# A nanobody against a VOC domain protein

The surface covered by this nanobody combines exposed strands, an acidic loop and the charged side of a helix, with leucine and tyrosine side chains lying among the polar groups. It belongs to a VOC domain-containing protein from Gammaproteobacteria.

Target sequence: MHLDHTVVPSHDSQHAAAFYEDILGLENLGYYSPFYAVAVDDYLKLLFINKDQVDSRHYAFIVSEQEYERIFNRIKSNPTIDFGDSPSDRHNKQIYHSDKRTGFYFDDDDGHILEVIKIEH

Starting nanobody: QVQLQESGGGLVQPGGSLRLSCAASGSIVSNYNAGWYRQAPGKQREPVAISLAGGSTMYAEPVKGRFTISRDNAQNKVYLQMNSLKPEDTAVYYCWLWLKSIEERSWGQGTQVTVSS

Predicted structure:
């Protein structure tokens, strides 16, 4: 079973797709009415749609070591993005290490909580 | 580096069909997503169809039910079957590939499709 897509509410769906492209390196698929879409992997798309009210959601991404370095470098060089080591403190500029996992949390511009995870070997 | 070459464009009457092909060559170092964009004179480039590496597809509303994207991963070819063509479909059609491992999109040079009587 593979999840084909999920709908992500956004205050500005075009901007949301660009943010995920610019920060996470996800492929921006463009506009497929009424959605702006990004591809996450070989199967999954995120479909951003404009909504007046946006409740915060949590998305976690397991990434390769190379993807981790690229994402973390983009975040560190972007003064408008903070990050942290827990879902309750995404601003302390710390990363977590737990068992085989290294990762961090940050917010997108819609208040969704994004988590980036690499698996240690 | 990936090189893309489109073929199969041309002049067709309304209601006709065309099959576009996109041949990919060079360093294809990972699975890839593929798709088609088009650009009509005086308009911005717009999405037409996508195929994710795992087989998921998505179509722009104006082409749903008329166009079908497919791929041959063994030959690194991507196809666009265009049926029930309309004058509004007149555009240059570009194929693209996305290589996730390097976060890069490659574009073809485009092929002209003209739908007129």
């Amino acid at each position: 079973m593979h999840l084909d897509h999920t709908v992500v509410p956004s205050h500005d769906s075009q901007h949301a797709a660009a943010f995920y492209e610019d920060i996470l390196g996800l492929e921006n698929l463009g506009y497929y009415s009424p959605f702006y879409a990004v591809a996450v992997d070989d199967y999954l798309k995120l479909l951003f749609i404009n909504k007046d009210q946006v409740d915060s959601r949590h998305y976690a991404f397991i990434v390769s070591e190379q993807e981790y370095e690229r994402i973390f470098n983009r975040i560190k060089s972007n003064p408008t993005i903070d990050f942290g080591d827990s879902p309750s403190d995404r601003h302390n500029k710390q990363i977590y290490h737990s068992d085989k996992r290294t990762g961090f949390y940050f917010d997108d511009d819609d208040g969704h909580i994004l988590e980036v995870i690499k698996i240690e070997h | 580096q990936v090189q893309l070459q489109e073929s199969g464009g041309g002049l067709v009457q309304p209601g006709g069909s065309l099959r576009l092909s996109c041949a990919a060559s060079g360093s294809i170092v990972s699975n890839y997503n593929a798709g088609w964009y088009r650009q009509a004179p005086g308009k911005q480039r717009e999405p037409v169809a996508i195929s994710l590496a795992g087989g998921s597809t998505m179509y722009a509303e104006p082409v749903k039910g008329r166009f079908t994207i497919s791929r041959d991963n063994a030959q690194n070819k991507v196809y666009l079957q265009m049926n029930s063509l309309k004058p509004e479909d007149t555009a240059v059609y570009y194929c693209w590939l996305w290589l996730k491992s390097i976060e890069e999109r490659s574009w073809g040079q485009g092929t002209q499709v003209t739908v007129s009587s």

All structures and outcomes here are computed rather than measured, with each effect inferred by comparing predicted interfaces. Numbering runs sequentially along each chain and follows no antibody scheme. Each round changes the parent sequence, meaning the best design so far.

At the start, the binder's CDR2 lies against target D42, Y43 and K45. Its framework meets the strand carrying target L29 and Y32, while its CDR3 reaches target E27 and the helical residues E67, R70 and R74.

## CDR2 and the surface around target K45

Round 1 makes I50→V, and the prediction places it above the parent sequence. In CDR2, isoleucine rests on target L29 and Y32, whereas valine keeps only Y32. Binder P47 gains contact with target Y31, and binder W96 with target L29, so removing a methyl group may let the neighbours settle closer. V50 is carried forward.

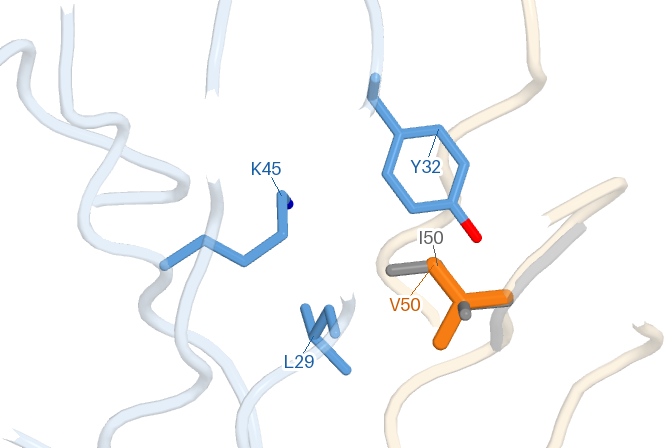
I50→V is shown with target L29, Y32 and K45, with the old side chain gray, the new one orange and target residues blue. Here and below, any dashes link polar atoms that lie close in one sampled model; the description keeps to bonds found in a majority of the models.

For G54→H + S56→H + M58→W in round 2, the call is that predicted binding is sharply down. In the parent's CDR2, G54 makes a backbone hydrogen bond with target D42, S56 bonds to target D4 and K45, and M58 lies on target Y32 and K45. The variant cannot be placed reliably. The added rings may crowd the interface, but no single change can be blamed, and the set is dropped.

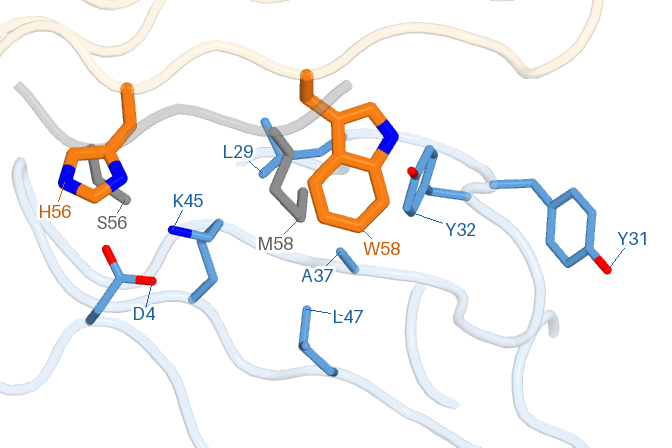
M58→W and S56→H are shown with target residues including D4, Y32 and K45.

In round 3, L52→R + T57→N + Y59→F severely compromises predicted affinity. Binder L52 nestles against target A39, D42, Y43 and K45. Arginine instead bonds to the backbone of target D41 and D42, bringing positive charge near K45. The other two CDR2 positions have little contact before or after. Binder Y37 also loses its bond to the target L29 backbone, and binder K100 its salt bridge to target E67. Repulsion is a plausible contributor, and the parent stays.

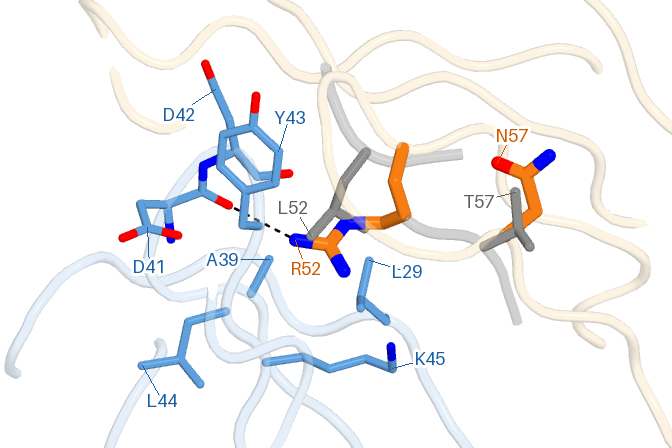
L52→R and T57→N are shown with target residues including D41, D42 and K45.

S56→K, in round 4, is expected to impair binding greatly. The serine's hydrogen bonds to target D4 and K45 give way to glancing contact, and binder N31 loses its bond to target D42. Lysine could in principle pair with D4, but its length and the nearby charge of K45 probably work against it. It is not kept.

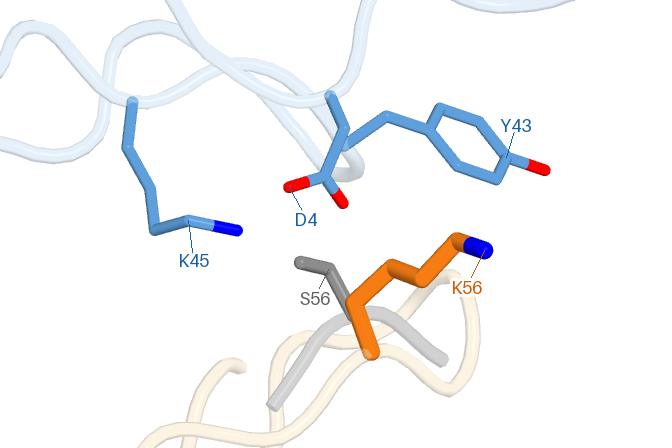
S56→K is shown with target D4, Y43 and K45.

## CDR3 at the helix, and CDR1

Round 5 makes E103→D, which the prediction places below the parent sequence. This CDR3 glutamate lies against target G25 and R70 and forms salt bridges with R70 and R74. Aspartate only brushes G25, and the bridge from binder K100 to target E67 also disappears. With the charge unchanged but the side chain one carbon shorter, reach appears to matter. E103 stays.

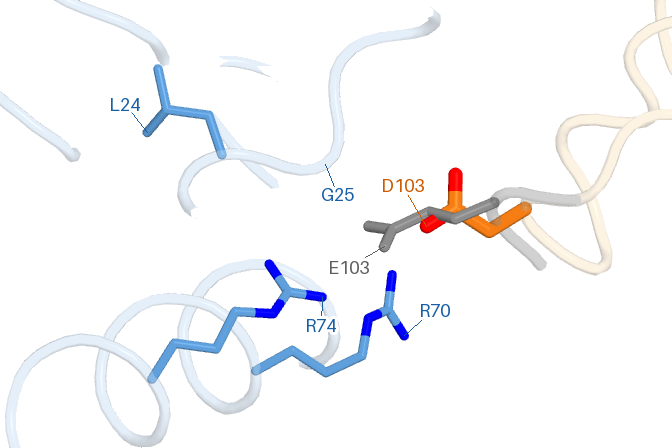
E103→D is shown with target L24, G25, R70 and R74.

For the binder's Y32→H in round 6, predicted binding is up. Neither residue at this CDR1 position makes lasting contact with the target. Binder N31 loses its bond to target D42, and binder W96 its contact with target L29, so the contacts do not explain the gain. H32 joins V50 in the parent.

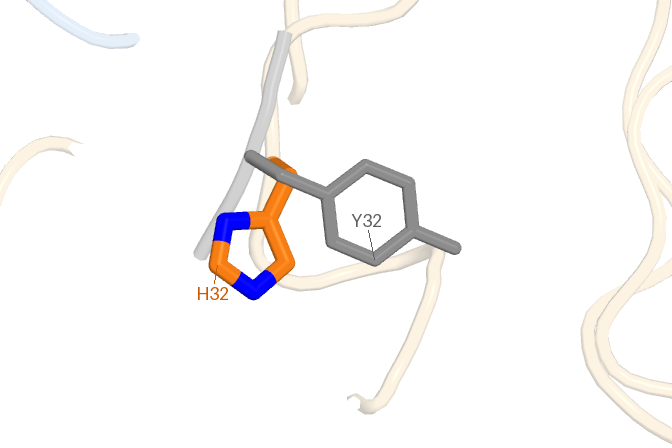
The binder's Y32→H is shown, with no target residue close enough to be drawn.

## CDR2 along the strands and acidic loop

Round 7 tries the reversal V50→I, and predicted affinity is compromised. Valine touches target Y32, whereas isoleucine touches target L29 instead. This agrees with round 1 in a different background, suggesting that the smaller hydrophobic side chain fits better. V50 stays.

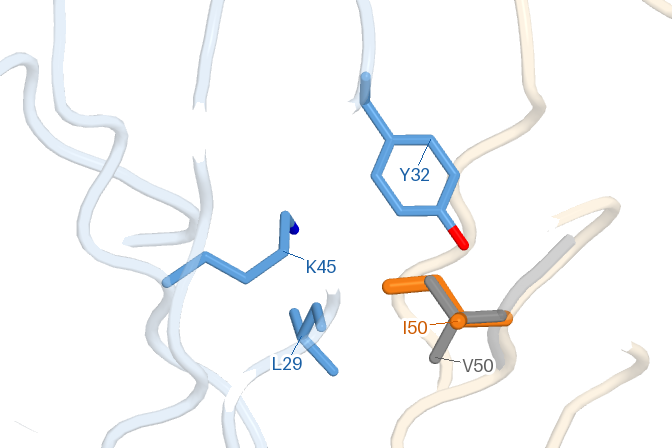
V50→I is shown with target L29, Y32 and K45.

S56→P, in round 8, is expected to make little difference to binding. Proline gives up the hydrogen bonds to target D4 and K45 and rests its ring on target Y43. Binder V50 loses contact with target Y32, and binder M58 with target L29. The serine's bonds are apparently replaceable, with compact nonpolar packing perhaps compensating. The parent is unchanged.

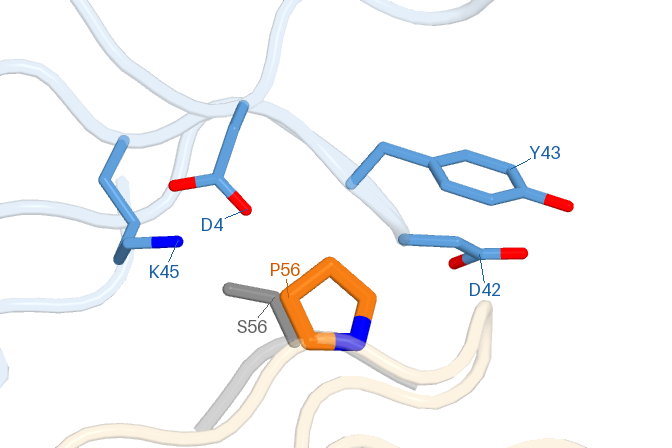
S56→P is shown with target D4, D42, Y43 and K45.

Round 9 makes L52→S, and the prediction ranks it below the parent sequence. Leucine fits against target D42, Y43 and K45, but serine only grazes D42 and K45. Even charged residues offer nonpolar surface along their carbon chains, and serine is probably too small and polar to cover it. L52 stays.

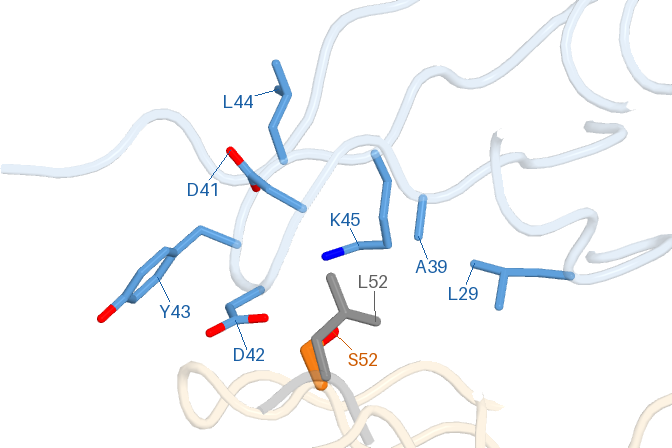
L52→S is shown with target residues including D42, Y43 and K45.

For A53→R + G54→W + S56→D in round 10, predicted binding falls steeply. R53 keeps alanine's contact with target D42 and adds a salt bridge. W54 keeps glycine's backbone bond while adding hydrogen bonding to D42 and packing on D42 and Y43. D56 trades the serine's bonds for a backbone bond to target D4. These contacts do not account for the loss, though strain in the CDR2 turn or an acid beside D4 might. The set is dropped.

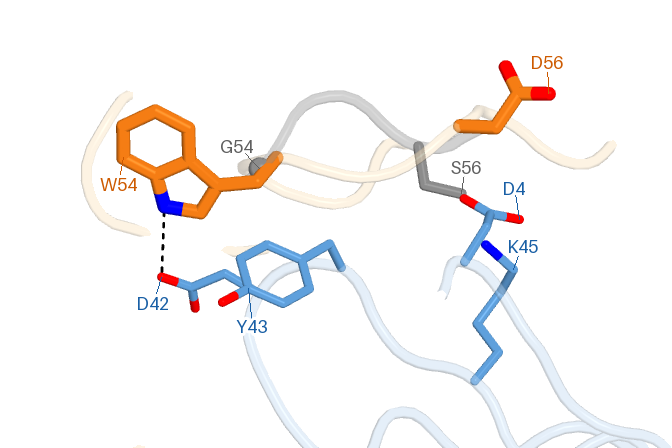
S56→D and G54→W are shown with target D4, D42, Y43 and K45.

## The charged contacts of CDR3 and CDR2

In round 11, S101→D leaves predicted affinity essentially unaltered. Both residues at this CDR3 position only skim target R70. The added negative charge forms no salt bridge, which may be why it brings no benefit. S101 stays.

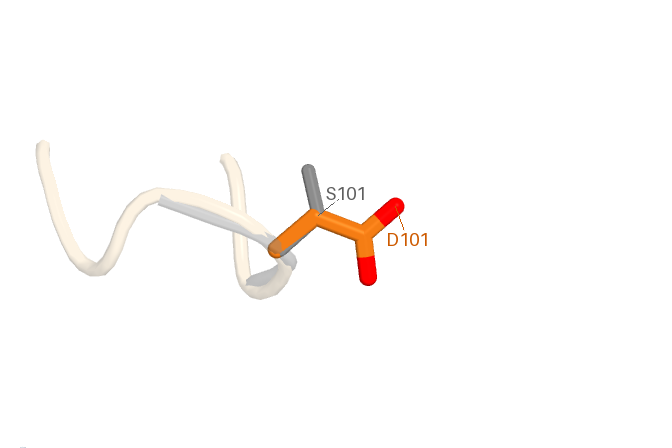
S101→D is shown, with no target residue close enough to be drawn.

A53→S + S56→T + E103→Q, in round 12, is expected to weaken binding greatly. S53 hydrogen-bonds to target D42, where alanine packed. T56 touches target D4 and Y43 and bonds to K45 and the Y43 backbone. Neutral Q103 keeps contact with target G25 but replaces the salt bridges to R70 and R74 with a hydrogen bond to R74. Losing those bridges would fit round 5, although the changes are not separated. None is kept.

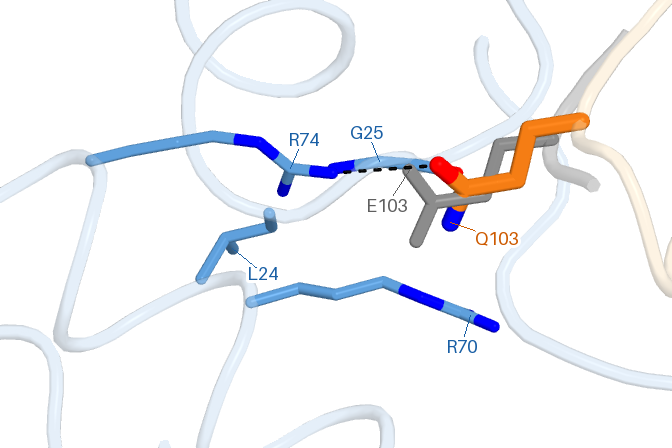
E103→Q is shown with target L24, G25, R70 and R74.

Round 13 makes L52→R alone, and the prediction puts it far below the parent sequence. Arginine touches target Y43 and bonds to the backbone of D41, Y43 and L44, but no longer packs against D42 or K45. Its charge sits near K45, and binder S56 loses its bonds to target D4 and K45. Backbone bonds seem a poor exchange for leucine's fit, so L52 stays.

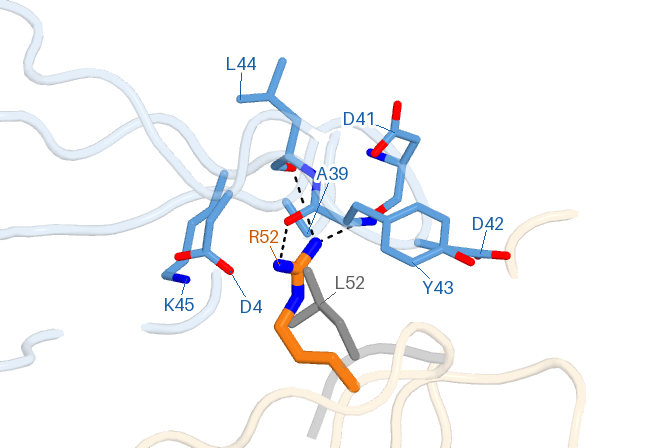
L52→R is shown with target residues including D41, Y43, L44 and K45.

For S56→P + W96→N + R105→K in round 14, the call is that predicted binding is up. P56 again exchanges hydrogen bonds for contact with target Y43. In CDR3, N96 only brushes target E27, where tryptophan packed. K105 preserves arginine's salt bridge to E27 and bond to the target N28 backbone, and also lies against E27. Binder A60 gains contact with target Y32 as binder V50 loses it. Proline alone was neutral, so the gain may come from the CDR3 changes or from the combination. All three enter the parent.

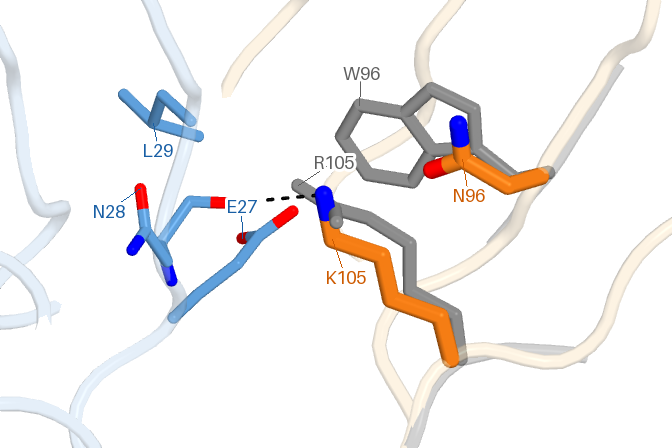
R105→K and W96→N are shown with target E27, N28 and L29.

Round 15 brings L52→R to this parent, and predicted affinity is severely compromised. Arginine touches target D42 and bonds to the D41 backbone, but gives up leucine's packing on Y43 and K45. Binder A53 and G54 lose their hold on D42, and binder P47 leaves target Y32. No close approach of like charges appears this time, so disrupted packing better explains the arginine variants as a group. The change is dropped.

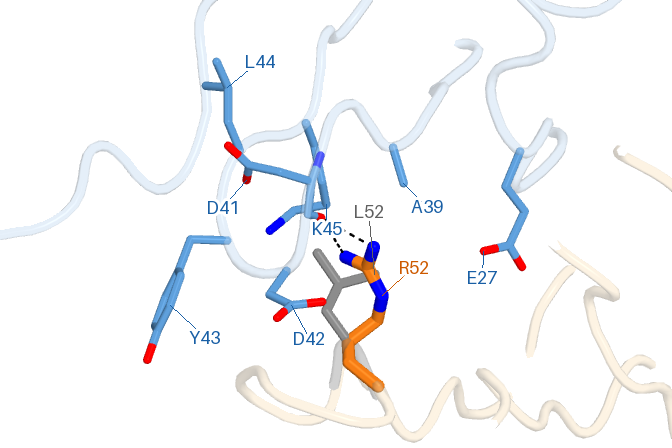
L52→R is shown with target residues including D41, D42, Y43 and K45.

L52→W + P56→V + W98→R, in round 16, is expected to impair binding heavily. In the parent, L52 and P56 both meet target Y43, while W98 in CDR3 covers target L26 and E27. The variant has no dependable binding pose. Crowding at position 52 and loss of the aromatic face at 98 are both possible causes. The parent stays.

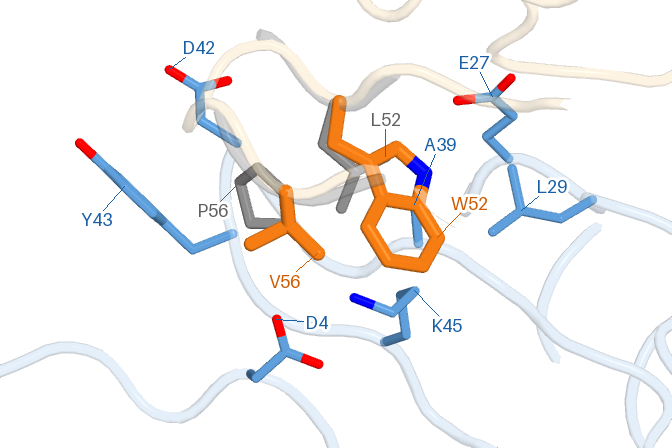
L52→W and P56→V are laid onto the earlier design's pose, with target residues including D42, Y43 and K45.

## The CDR3 loop and the edge of CDR1

Round 17 makes K100→P, which the prediction ranks far below the parent sequence. The lysine forms a salt bridge with target E67, and the proline variant yields no reliable complex. Proline removes the charge and restricts the backbone, either of which could unsettle CDR3. K100 stays.

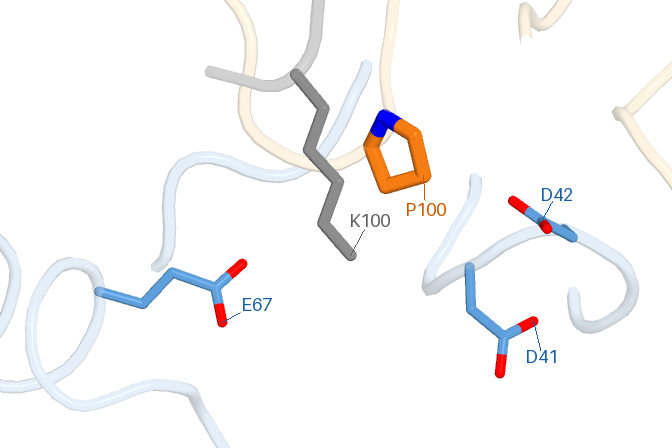
K100→P is laid onto the earlier design's pose, with target D41, D42 and E67.

For S101→Q in round 18, predicted binding is sharply down. Serine has only marginal contact with target R70, yet the glutamine variant cannot be positioned with confidence. Aspartate was tolerated in an earlier parent, and the contacts do not explain the difference. S101 stays.

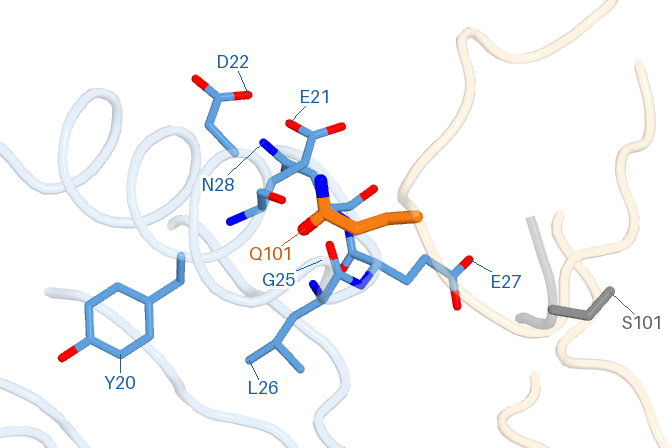
S101→Q is laid onto the earlier design's pose, with target residues including G25, L26 and E27.

In round 19, N33→S leaves predicted affinity about the same. Both residues at this CDR1 position hydrogen-bond to target E27, so either small polar side chain seems adequate. Binder L52 gains contact with target A39, while binder A60 loses target Y32. N33 stays.

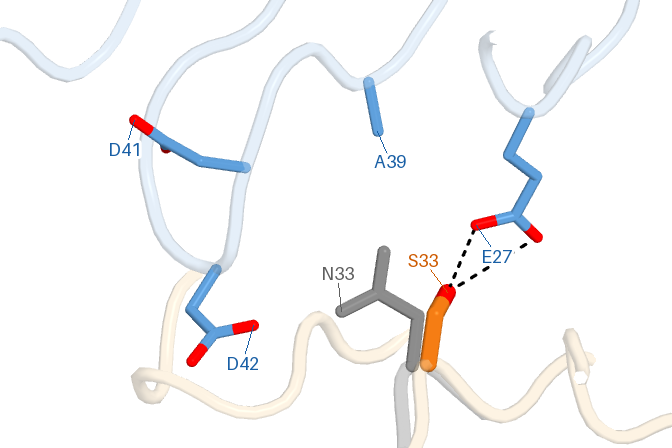
N33→S is shown with target E27, A39, D41 and D42.

## The interface as a whole

The best design is the one from round 14, carrying Y32→H + I50→V + S56→P + W96→N + R105→K. Its interface is confidently modelled, and its predicted binding is far better than that of the starting nanobody.

Final sequence: QVQLQESGGGLVQPGGSLRLSCAASGSIVSNHNAGWYRQAPGKQREPVAVSLAGGPTMYAEPVKGRFTISRDNAQNKVYLQMNSLKPEDTAVYYCNLWLKSIEEKSWGQGTQVTVSS

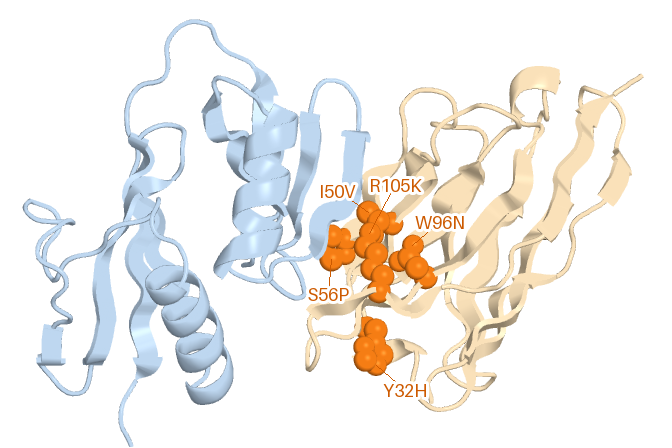
The whole final complex is shown with the target pale blue, the binder pale orange and the side chains that differ from the start as orange spheres.

Against target D42, Y43 and K45, the predictions favor compact, mostly nonpolar CDR2 residues. Leucine is preferred at binder position 52, with A53 and G54 holding D42 and either serine or proline at 56. Along the strand from target L29 to Y32, they favor valine over isoleucine at binder position 50, supported by binder Y37, P47, M58 and A60.

On the charged side, the predictions favor partners that match in both charge and reach. Binder E103 bridges target R70 and R74, and binder K100 pairs with target E67. Target E27 is met by a positive side chain at binder position 105, a small hydrogen-bond donor at 33 and the ring of W98. Histidine is favored over tyrosine at binder position 32, for reasons the contacts leave open.

The predictions argue against arginine or serine at binder position 52, lysine at 56, proline at 100, glutamine at 101 and aspartate at 103. They also disfavor loading CDR2 with several bulky residues at once, even when the model shows new hydrogen bonds or salt bridges.